Antibody Fv design against a Prauserella zinc-finger protein

The surface covered by this binder consisted of a short helix, parts of nearby strands and the loops around them, with a mixture of charged, polar and hydrophobic side chains. It belonged to a transcription factor zinc-finger domain-containing protein from Prauserella, and the sequence used may be just one domain of that protein.

Target sequence: MSNMSDAVPCPRCHGQGVVLTAKIVRTQELIRICDECDAVWPPDADLDVRRFVDFGTYMERQGFPGLWDEIVEL

Starting Fv: VH: EVQLVESGGGLVQPGGSLRLSCAASGFTISSYSTHWVRQAPGKGLEWVAVINTNSGYTAYADSVKGRFTISADTSKNTAYLQMNSLRAEDTAVYYCARIGGGFNMALAYWGQGTLVTVSS VL: DIQMTQSPSSLSASVGDRVTITCRASQDILFFVAWYQQKPGKAPKLLIYSADDLQSGVPSRFSGSGSGTDFTLTISSLQPEDFATYYCQQDHALRLTFGQGTKVEIK

Here is the predicted structure of the unmutated complex.
Amino acid sequence: MSNMSDAVPCPRCHGQGVVLTAKIVRTQELIRICDECDAVWPPDADLDVRRFVDFGTYMERQGFPGLWDEIVEL
Amino acid sequence: EVQLVESGGGLVQPGGSLRLSCAASGFTISSYSTHWVRQAPGKGLEWVAVINTNSGYTAYADSVKGRFTISADTSKNTAYLQMNSLRAEDTAVYYCARIGGGFNMALAYWGQGTLVTVSS
Amino acid sequence: DIQMTQSPSSLSASVGDRVTITCRASQDILFFVAWYQQKPGKAPKLLIYSADDLQSGVPSRFSGSGSGTDFTLTISSLQPEDFATYYCQQDHALRLTFGQGTKVEIK
């Protein structure tokens, strides 16, 4: 859904990347992630520049590697 | 339904050892981090340890590091807390708890607790 | 470790009162704060996660707010079943830390 009509310029990196929807393979949970700066937001959340988490940090909090092969872009 | 059941608490002398079990049902323990949290009589909550069986990550509170070991047996869907060199200040109700998952990293599911008393 | 400082340590209130409990983190934890309710002899119960997200089954009179280092739990109209001890907790890291608790007592 996000890659059809919902691609959004990333507010964290000033539009250098776009915010995609991805799924964490191990848990099937959804995230929103910038393809350039790796900022992560909850699904369905506003892309508030004050409420992002770095992808590496987000995955480490859950005990997973901070690697893009752990997620599937939707 | 998600359930966590602690067992293995009891009375033990200082310097003794005890192993607590956290039997999980309604989910697979490899899918979520499992935590131990304790509460001394009349006191607040104190985080003790965490395990994520996928990454192998473990961490411990400074107060128990070197004495306690968290582990899991995924074939039994059970987490464990091995407690060695027990001290009087380890007297507490011990809870196991599971995160909610996804962005909910808070402890959404708790067992009923098991009491450990360390006394001569 | 990240220190969580709750205030007040205790308070007395009447049914129907608006109750506010605060929690301060020793460093920026973004929005990764949870709030728990605990009654004597029972395990804690999650009320709020991610600073302002209501856990399923929790009454809407409970709400959370804040970001960064300062966070608030509000009970808009205190009910008899809300007399309990409340804890904040950070989940920014896997090494969790709790506030010292706030006991809400009947006036």
């Amino acid at each position: 859904m996000s890659n059809m009509s919902d691609a959004v310029p990333c507010p964290r990196c000033h539009g250098q990347g776009v915010v995609l929807t991805a799924k964490i393979v191990r848990t099937q949970e959804l995230i929103r992630i910038c393809d350039e700066c790796d900022a992560v937001w909850p699904p369905d959340a506003d892309l508030d520049v004050r409420r992002f988490v770095d992808f590496g940090t987000y995955m480490e909090r859950q005990g997973f590697p901070g690697l893009w092969d752990e997620i599937v872009e939707l | 339904e998600v359930q966590l059941v602690e067992s293995g608490g009891g009375l033990v002398q200082p310097g003794g050892s005890l192993r607590l079990s956290c039997a999980a049902s309604g989910f697979t323990i490899s899918s979520y981090s499992t935590h131990w949290v304790r509460q001394a009589p009349g006191k607040g909550l104190e985080w003790v340890a965490v395990i994520n069986t996928n990454s192998g990550y473990t961490a411990y509170a400074d107060s128990v590091k070197g004495r306690f070991t968290i582990s899991a047996d995924t074939s039994k869907n059970t987490a464990y807390l091995q407690m060695n060199s027990l001290r009087a200040e380890d007297t507490a109700v011990y809870y196991c708890a599971r995160i909610g998952g996804g962005f909910n990293m808070a402890l959404a599911y708790w067992g009923q607790g098991t009491l450990v008393t360390v006394s001569s | 470790d990240i220190q969580m400082t709750q205030s007040p340590s205790s308070l007395s209130a009447s049914v129907g009162d608006r109750v506010t409990i605060t929690c301060r983190a020793s460093q920026d934890i973004l929005f990764f704060v949870a709030w728990y309710q605990q009654k004597p002899g029972k395990a804690p119960k999650l009320l709020i996660y991610s600073a302002d997200d209501l856990q399923s089954g929790v009454p809407s009179r409970f709400s959370g707010s804040g970001s960064g280092t300062d966070f608030t739990l509000t009970i808009s109209s205190l009910q008899p079943e809300d007399f309990a001890t409340y804890y904040c907790q950070q989940d920014h890291a896997l090494r969790l830390t709790f506030g010292q608790g706030t006991k809400v007592e009947i006036k």

All structures and outcomes here came from a structural model, so they are plausible predictions that no experiment has checked. Residues are numbered sequentially along each chain, without an antibody numbering scheme. Each variant was built from the best design so far and compared with it.

1. The first variant had isoleucine in place of light-chain Leu94, in CDR-L3. The starting design could not be placed reliably on the target, so the leucine had no assignable contacts. The edit was predicted to destabilize the complex and was dropped. It only moved a branch point closer to the backbone, and with the variant's placement also uncertain, no contacts explained the result.

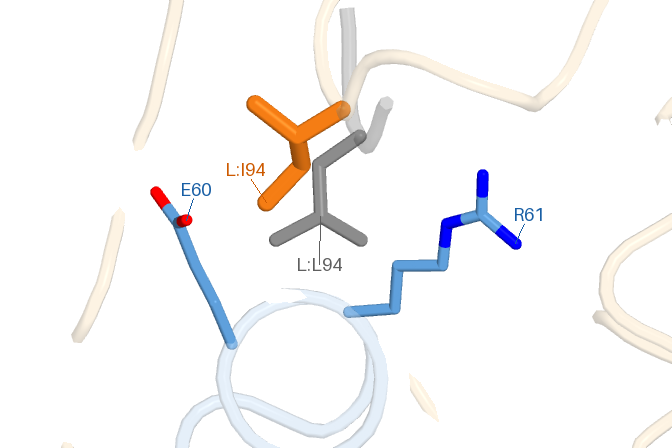
Isoleucine in place of light-chain Leu94 near target Glu60 and Arg61, with the old side chain gray, the new one orange and target residues blue. The close-ups each come from a single predicted structure, whose polar contacts are dashed; a bond that most other predictions lack is treated as absent in the text.

2. Aspartate in place of heavy-chain Gly100 and arginine in place of heavy-chain Met105, both in CDR-H3, came with phenylalanine in place of light-chain His92 in CDR-L3. The partners of the old residues were unknown. Together, the edits were predicted to destabilize the complex, and the starting design stayed. No dependable binding mode emerged, so the effects of the two new charges and the more hydrophobic ring could not be separated.

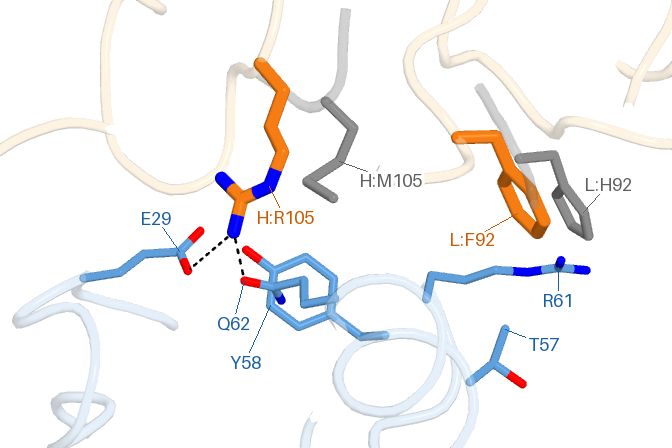
Arginine in place of heavy-chain Met105 and phenylalanine in place of light-chain His92, with target Glu29, Thr57, Tyr58, Arg61 and Gln62.

3. Next came leucine in place of heavy-chain Phe103, a CDR-H3 residue whose contacts were likewise undefined. The prediction was a less stable complex, so the phenylalanine remained. Leucine is also hydrophobic but lacks the broad, flat ring, which suggested that size or shape mattered here, although the model was too uncertain to show how.

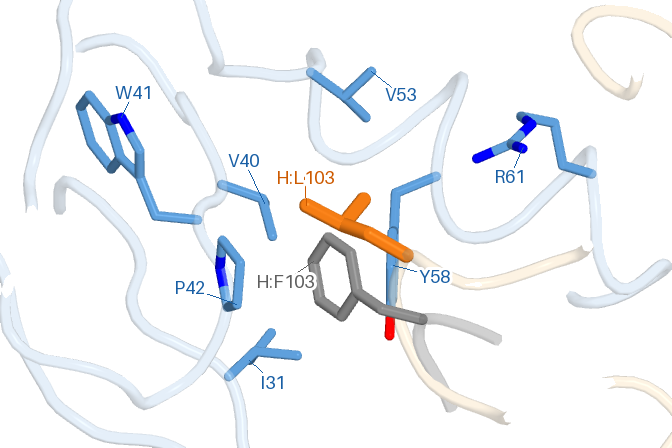
Leucine in place of heavy-chain Phe103, with target Ile31, Val40, Trp41, Pro42, Val53, Tyr58 and Arg61.

4. This variant carried proline in place of heavy-chain Gly102, also in CDR-H3 and also without established contacts. It was predicted to stabilize the complex and became the best design so far. The Fv now had a defined position, with the proline resting against target Glu29 on a strand and Tyr58 on the helix. Proline restricts the backbone and offers a small nonpolar ring, and either feature may have helped this version of the loop.

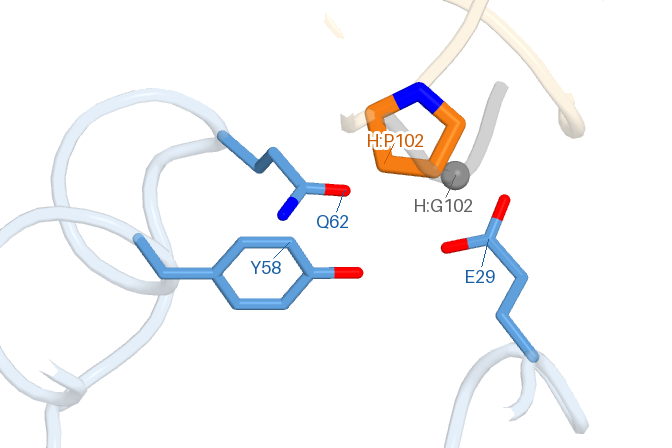
Proline in place of heavy-chain Gly102, with target Glu29, Tyr58 and Gln62.

5. Glutamine in place of heavy-chain Met105 was paired with isoleucine in place of light-chain Leu94. Both old residues lay against Arg61 on the target helix. The pair was predicted to destabilize the complex greatly and was discarded. The Fv lost its defined position, possibly because two neighbors of the same arginine changed at once, but neither edit could be blamed individually.

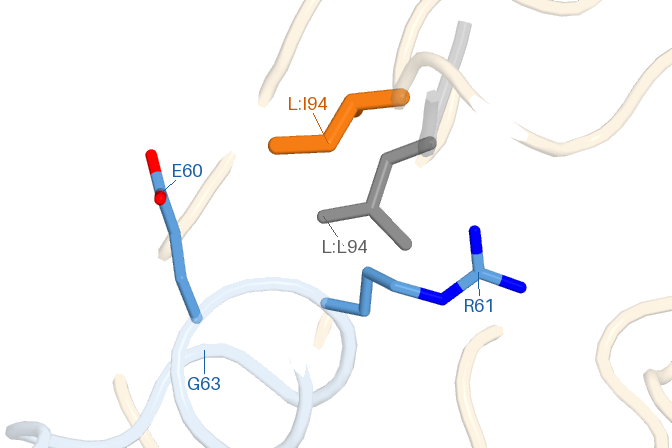
Isoleucine in place of light-chain Leu94, with target Glu60, Arg61 and Gly63.

6. Three light-chain edits came together: leucine in place of Phe32 in CDR-L1, proline in place of Asp52 in CDR-L2, and isoleucine in place of Leu94. The phenylalanine had touched target Val53 and Arg61, the aspartate had formed a salt bridge with target Arg51, and the old leucine had touched target Arg61. This combination was predicted to stabilize the complex, and all three edits were carried forward. Light-chain Leu32 kept the same partners, Pro52 lay against target Arg51 without a salt bridge, and light-chain Ile94 reached target Gln62 as well as Arg61. Elsewhere, light-chain Leu30 and Phe31 gained contact with target Val53, and heavy-chain Met105 with target Gln62. Heavy-chain Ser55 lost its hydrogen bond to the backbone of target Gln62 and its contact with Gly63. Better hydrophobic coverage of target Val53 may have outweighed the losses, though no single edit could take the credit.

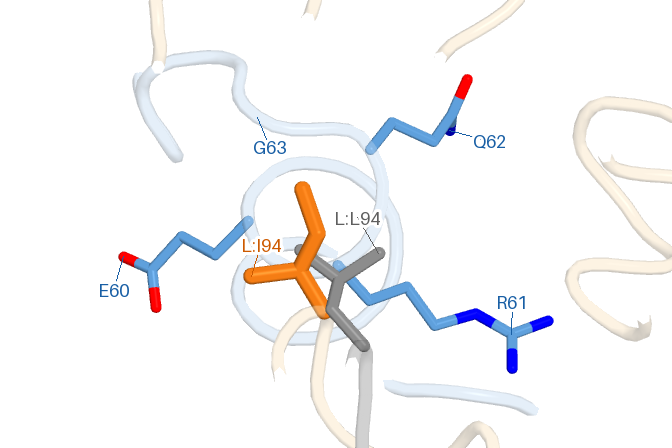
Isoleucine in place of light-chain Leu94, with target Glu60, Arg61, Gln62 and Gly63.

7. In CDR-H2, aspartates were put in place of heavy-chain Asn52 and Tyr57. The asparagine had hydrogen-bonded to the backbone of target Gln62 and touched target Phe64, while the tyrosine had covered target Gly63. A large destabilization was predicted, and neither edit was kept. New contacts could not be assigned. Aspartate lacks asparagine's hydrogen-bond donor and tyrosine's ring, so either edit could have spoiled the fit at the end of the target helix.

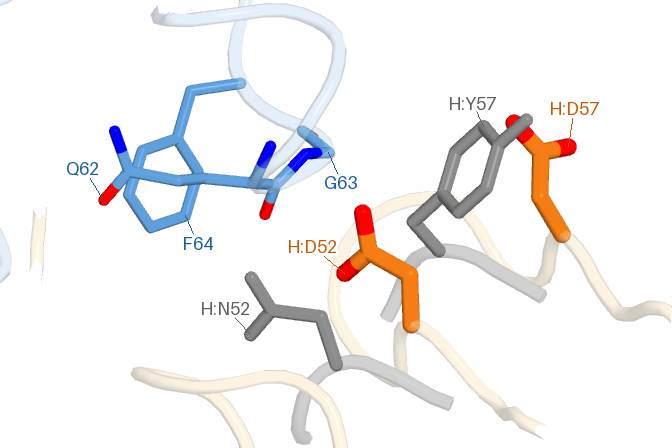
Aspartates in place of heavy-chain Asn52 and Tyr57, with target Gln62, Gly63 and Phe64.

8. Glycine went back in place of heavy-chain Pro102, which had been in contact with target Glu29 and Tyr58. This single edit was predicted to destabilize the complex sharply, so the proline stayed. The Fv no longer settled convincingly on the target. As in variant 4, a loop carrying heavy-chain Met105 appeared to benefit from proline's stiffness or its contacts.

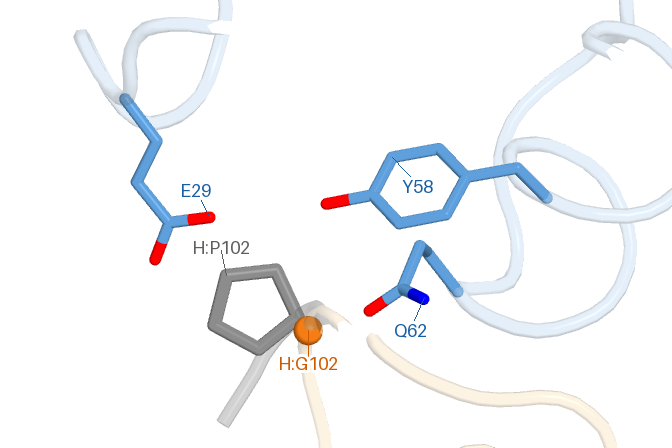
Glycine in place of heavy-chain Pro102, with target Glu29, Tyr58 and Gln62.

9. CDR-L3 received tryptophan in place of light-chain His92 and glutamate in place of light-chain Ile94. The histidine had touched target Thr57, and the isoleucine target Arg61 and Gln62. The complex was predicted to be far less stable, and the variant was set aside without a trustworthy binding geometry. Tryptophan may have been too bulky, or glutamate may have been a poor substitute for nonpolar contact, even with an arginine nearby.

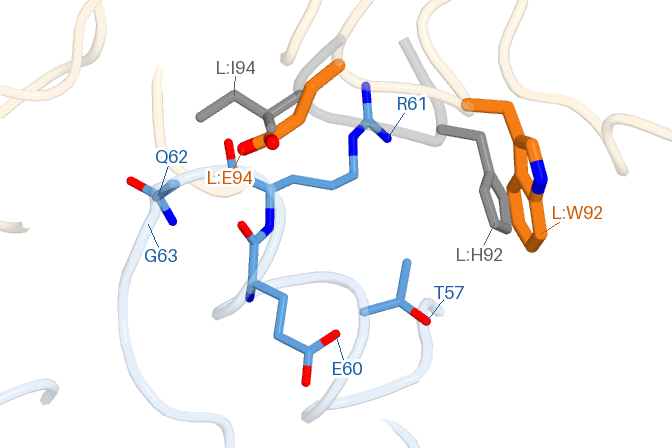
Tryptophan in place of light-chain His92 and glutamate in place of light-chain Ile94, with target Thr57, Glu60, Arg61 and Gln62.

10. Glycine in place of heavy-chain Pro102 was combined with glutamine in place of heavy-chain Met105. The proline had met target Glu29 and Tyr58, and the methionine target Arg61 and Gln62. The pair was predicted to stabilize the complex and gave the new best design so far, although each edit had appeared in a much poorer variant. The glycine only grazed those four target residues, while the glutamine kept methionine's partners. Between them, heavy-chain Phe103 left target Ile31 and Pro43, reached target Val53 and gained a hydrogen bond from its own backbone to target Arg61. The only difference from variant 8 was the glutamine, so it was clearly favored over methionine when glycine was present. The two positions were probably coupled, with a flexible backbone and a polar side chain together allowing the loop to sit differently.

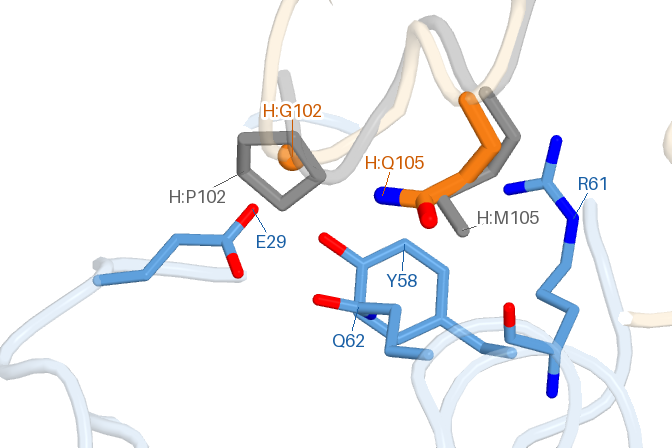
Glycine in place of heavy-chain Pro102 and glutamine in place of heavy-chain Met105, with target Glu29, Tyr58, Arg61 and Gln62.

11. This variant had histidine in place of heavy-chain Asn52 and tyrosine in place of heavy-chain Gln105. The asparagine had hydrogen-bonded to the backbone of target Gln62 and touched Phe64, and the glutamine had lain along target Arg61 and Gln62. These edits were predicted to destabilize the complex severely and were dropped. No reliable contacts remained to inspect, but both edits exchanged an amide for a larger ring, and either might have crowded the helix.

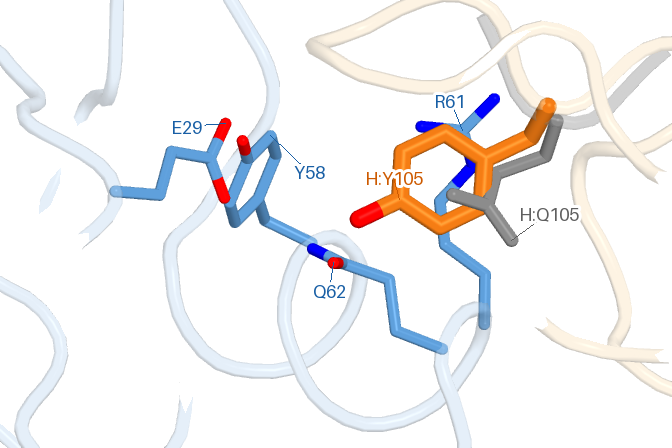
Tyrosine in place of heavy-chain Gln105, with target Glu29, Tyr58, Arg61 and Gln62.

12. Lysine in place of light-chain Phe31, in CDR-L1, accompanied phenylalanine in place of light-chain His92. The old phenylalanine had covered target Arg51, Phe52 and Val53, and the histidine had touched target Thr57. The model predicted a much less stable complex, with no clear placement, and the edits were not kept. Lysine was a plausible cause, since it removed an aromatic surface and brought positive charge toward target Arg51, but it was not tested alone.

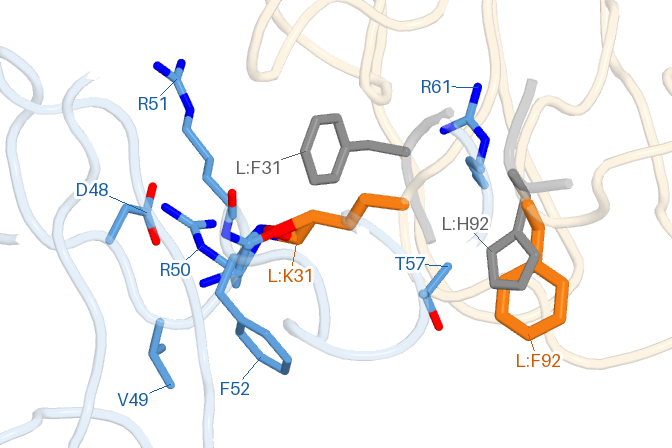
Lysine in place of light-chain Phe31 and phenylalanine in place of light-chain His92, with target Arg50, Arg51, Phe52, Thr57 and Arg61.

13. Arginine was tried in place of heavy-chain Gly102, which had made only glancing contact with target Glu29, Tyr58, Arg61 and Gln62. It was predicted to destabilize the complex strongly, and glycine was retained. A salt bridge to target Glu29 might have seemed possible, but the Fv lost its defined orientation. Since glycine and proline had each worked in a suitable loop, the position probably had little room for a long, charged side chain.

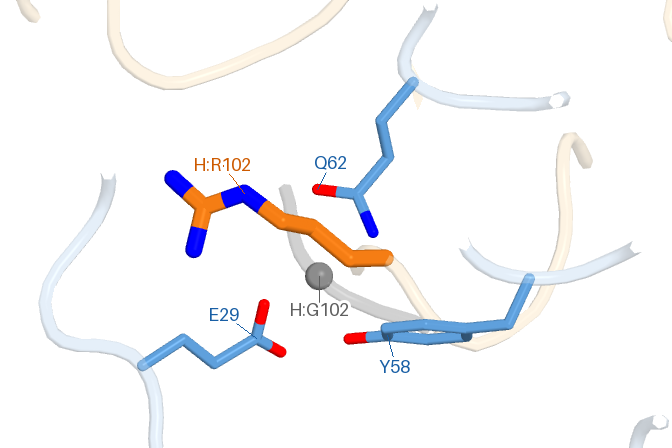
Arginine in place of heavy-chain Gly102, with target Glu29, Tyr58 and Gln62.

14. Aspartate in place of heavy-chain Phe103 came with phenylalanine in place of light-chain Ala93 in CDR-L3. The old ring had nestled among target Val40, Trp41, Pro42, Val53 and Tyr58, and its backbone had hydrogen-bonded to target Arg61, which the alanine only brushed. The predicted destabilization was large, and the variant was rejected with its contacts unresolved. A charge in that hydrophobic patch was probably costly, consistent with the preference for phenylalanine in variant 3, though added bulk near target Arg61 could also have contributed.

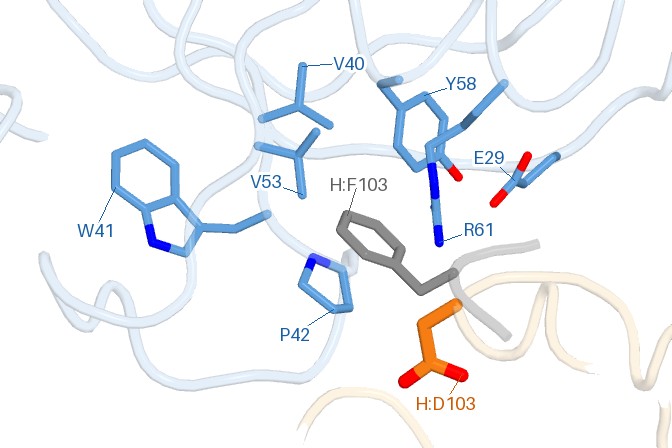
Aspartate in place of heavy-chain Phe103, with target Val40, Trp41, Pro42, Val53, Tyr58 and Arg61.

15. Threonine in place of heavy-chain Ile99, in CDR-H3, was paired with phenylalanine in place of light-chain His92. The isoleucine had no persistent target contact, and the histidine had touched target Thr57. The edits were predicted to stabilize the complex, and both were kept. The threonine also lacked a steady target partner, and the phenylalanine stayed against target Thr57. New hydrogen bonds joined heavy-chain Ser33 to the backbone of target Gln62, and the backbone of heavy-chain Gly102 to target Arg61. The edited residues' own contacts did not explain the gain, which may have come from a small shift of the loops caused by either edit.

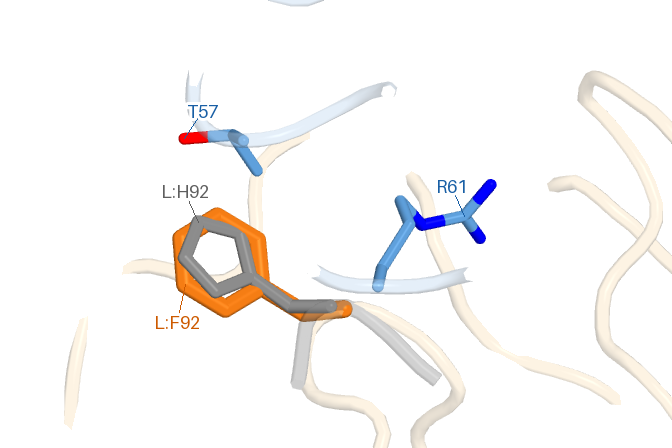
Phenylalanine in place of light-chain His92, with target Thr57 and Arg61.

Variant 15 was the best design overall. It was predicted to form a far more stable complex than the starting Fv, with moderate confidence in the modelled interface. It differed from the start by heavy-chain Thr99 and Gln105 and light-chain Leu32, Pro52, Phe92 and Ile94, while heavy-chain position 102 had returned to glycine.

Final Fv: VH: EVQLVESGGGLVQPGGSLRLSCAASGFTISSYSTHWVRQAPGKGLEWVAVINTNSGYTAYADSVKGRFTISADTSKNTAYLQMNSLRAEDTAVYYCARTGGGFNQALAYWGQGTLVTVSS VL: DIQMTQSPSSLSASVGDRVTITCRASQDILFLVAWYQQKPGKAPKLLIYSAPDLQSGVPSRFSGSGSGTDFTLTISSLQPEDFATYYCQQDFAIRLTFGQGTKVEIK

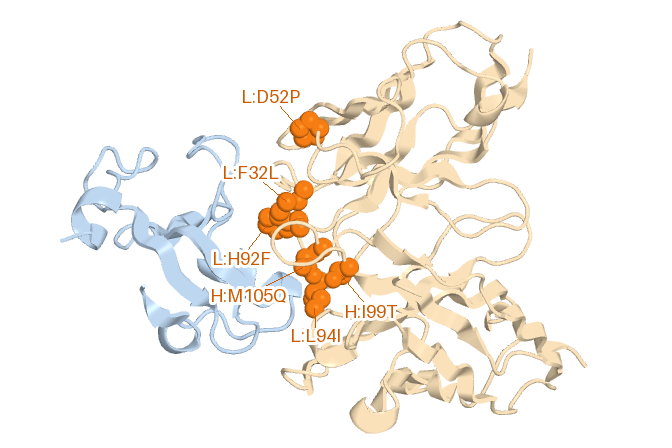
The whole final complex, with the target pale blue, the binder pale orange and side chains that differ from the start as orange spheres.

The predictions favored a binder that filled the target's hydrophobic patch and surrounded the end of its helix. The patch, formed by target Val40, Trp41, Pro42, Val53 and Tyr58, was best served by the aromatic ring of heavy-chain Phe103. Target Arg61 took hydrogen bonds from the backbone of heavy-chain Gly102 and Phe103 and a salt bridge from light-chain Asp91. It was flanked by uncharged, medium-sized side chains: heavy-chain Gln105 and light-chain Leu32 and Ile94. Small polar residues, heavy-chain Ser33, Asn52, Asn54 and Ser55, hydrogen-bonded to the target backbone at Gln62, Gly63 and Arg26. Nonpolar light-chain Leu30, Phe31 and Leu32 covered target Val53, while light-chain Ser50, Pro52 and the acidic Asp53 engaged target Arg51. Several of these positions were never edited, so their roles rested on modelled contacts alone.

The predictions disfavored leucine at heavy-chain 103 and arginine at heavy-chain 102. Less certainly, because the edits came in groups, they disfavored charges in place of aromatic or aliphatic contact residues, and rings in place of the heavy-chain amides at 52 and 105. They also favored choosing heavy-chain 102 and 105 as a pair: proline suited methionine, and glycine with glutamine did better still.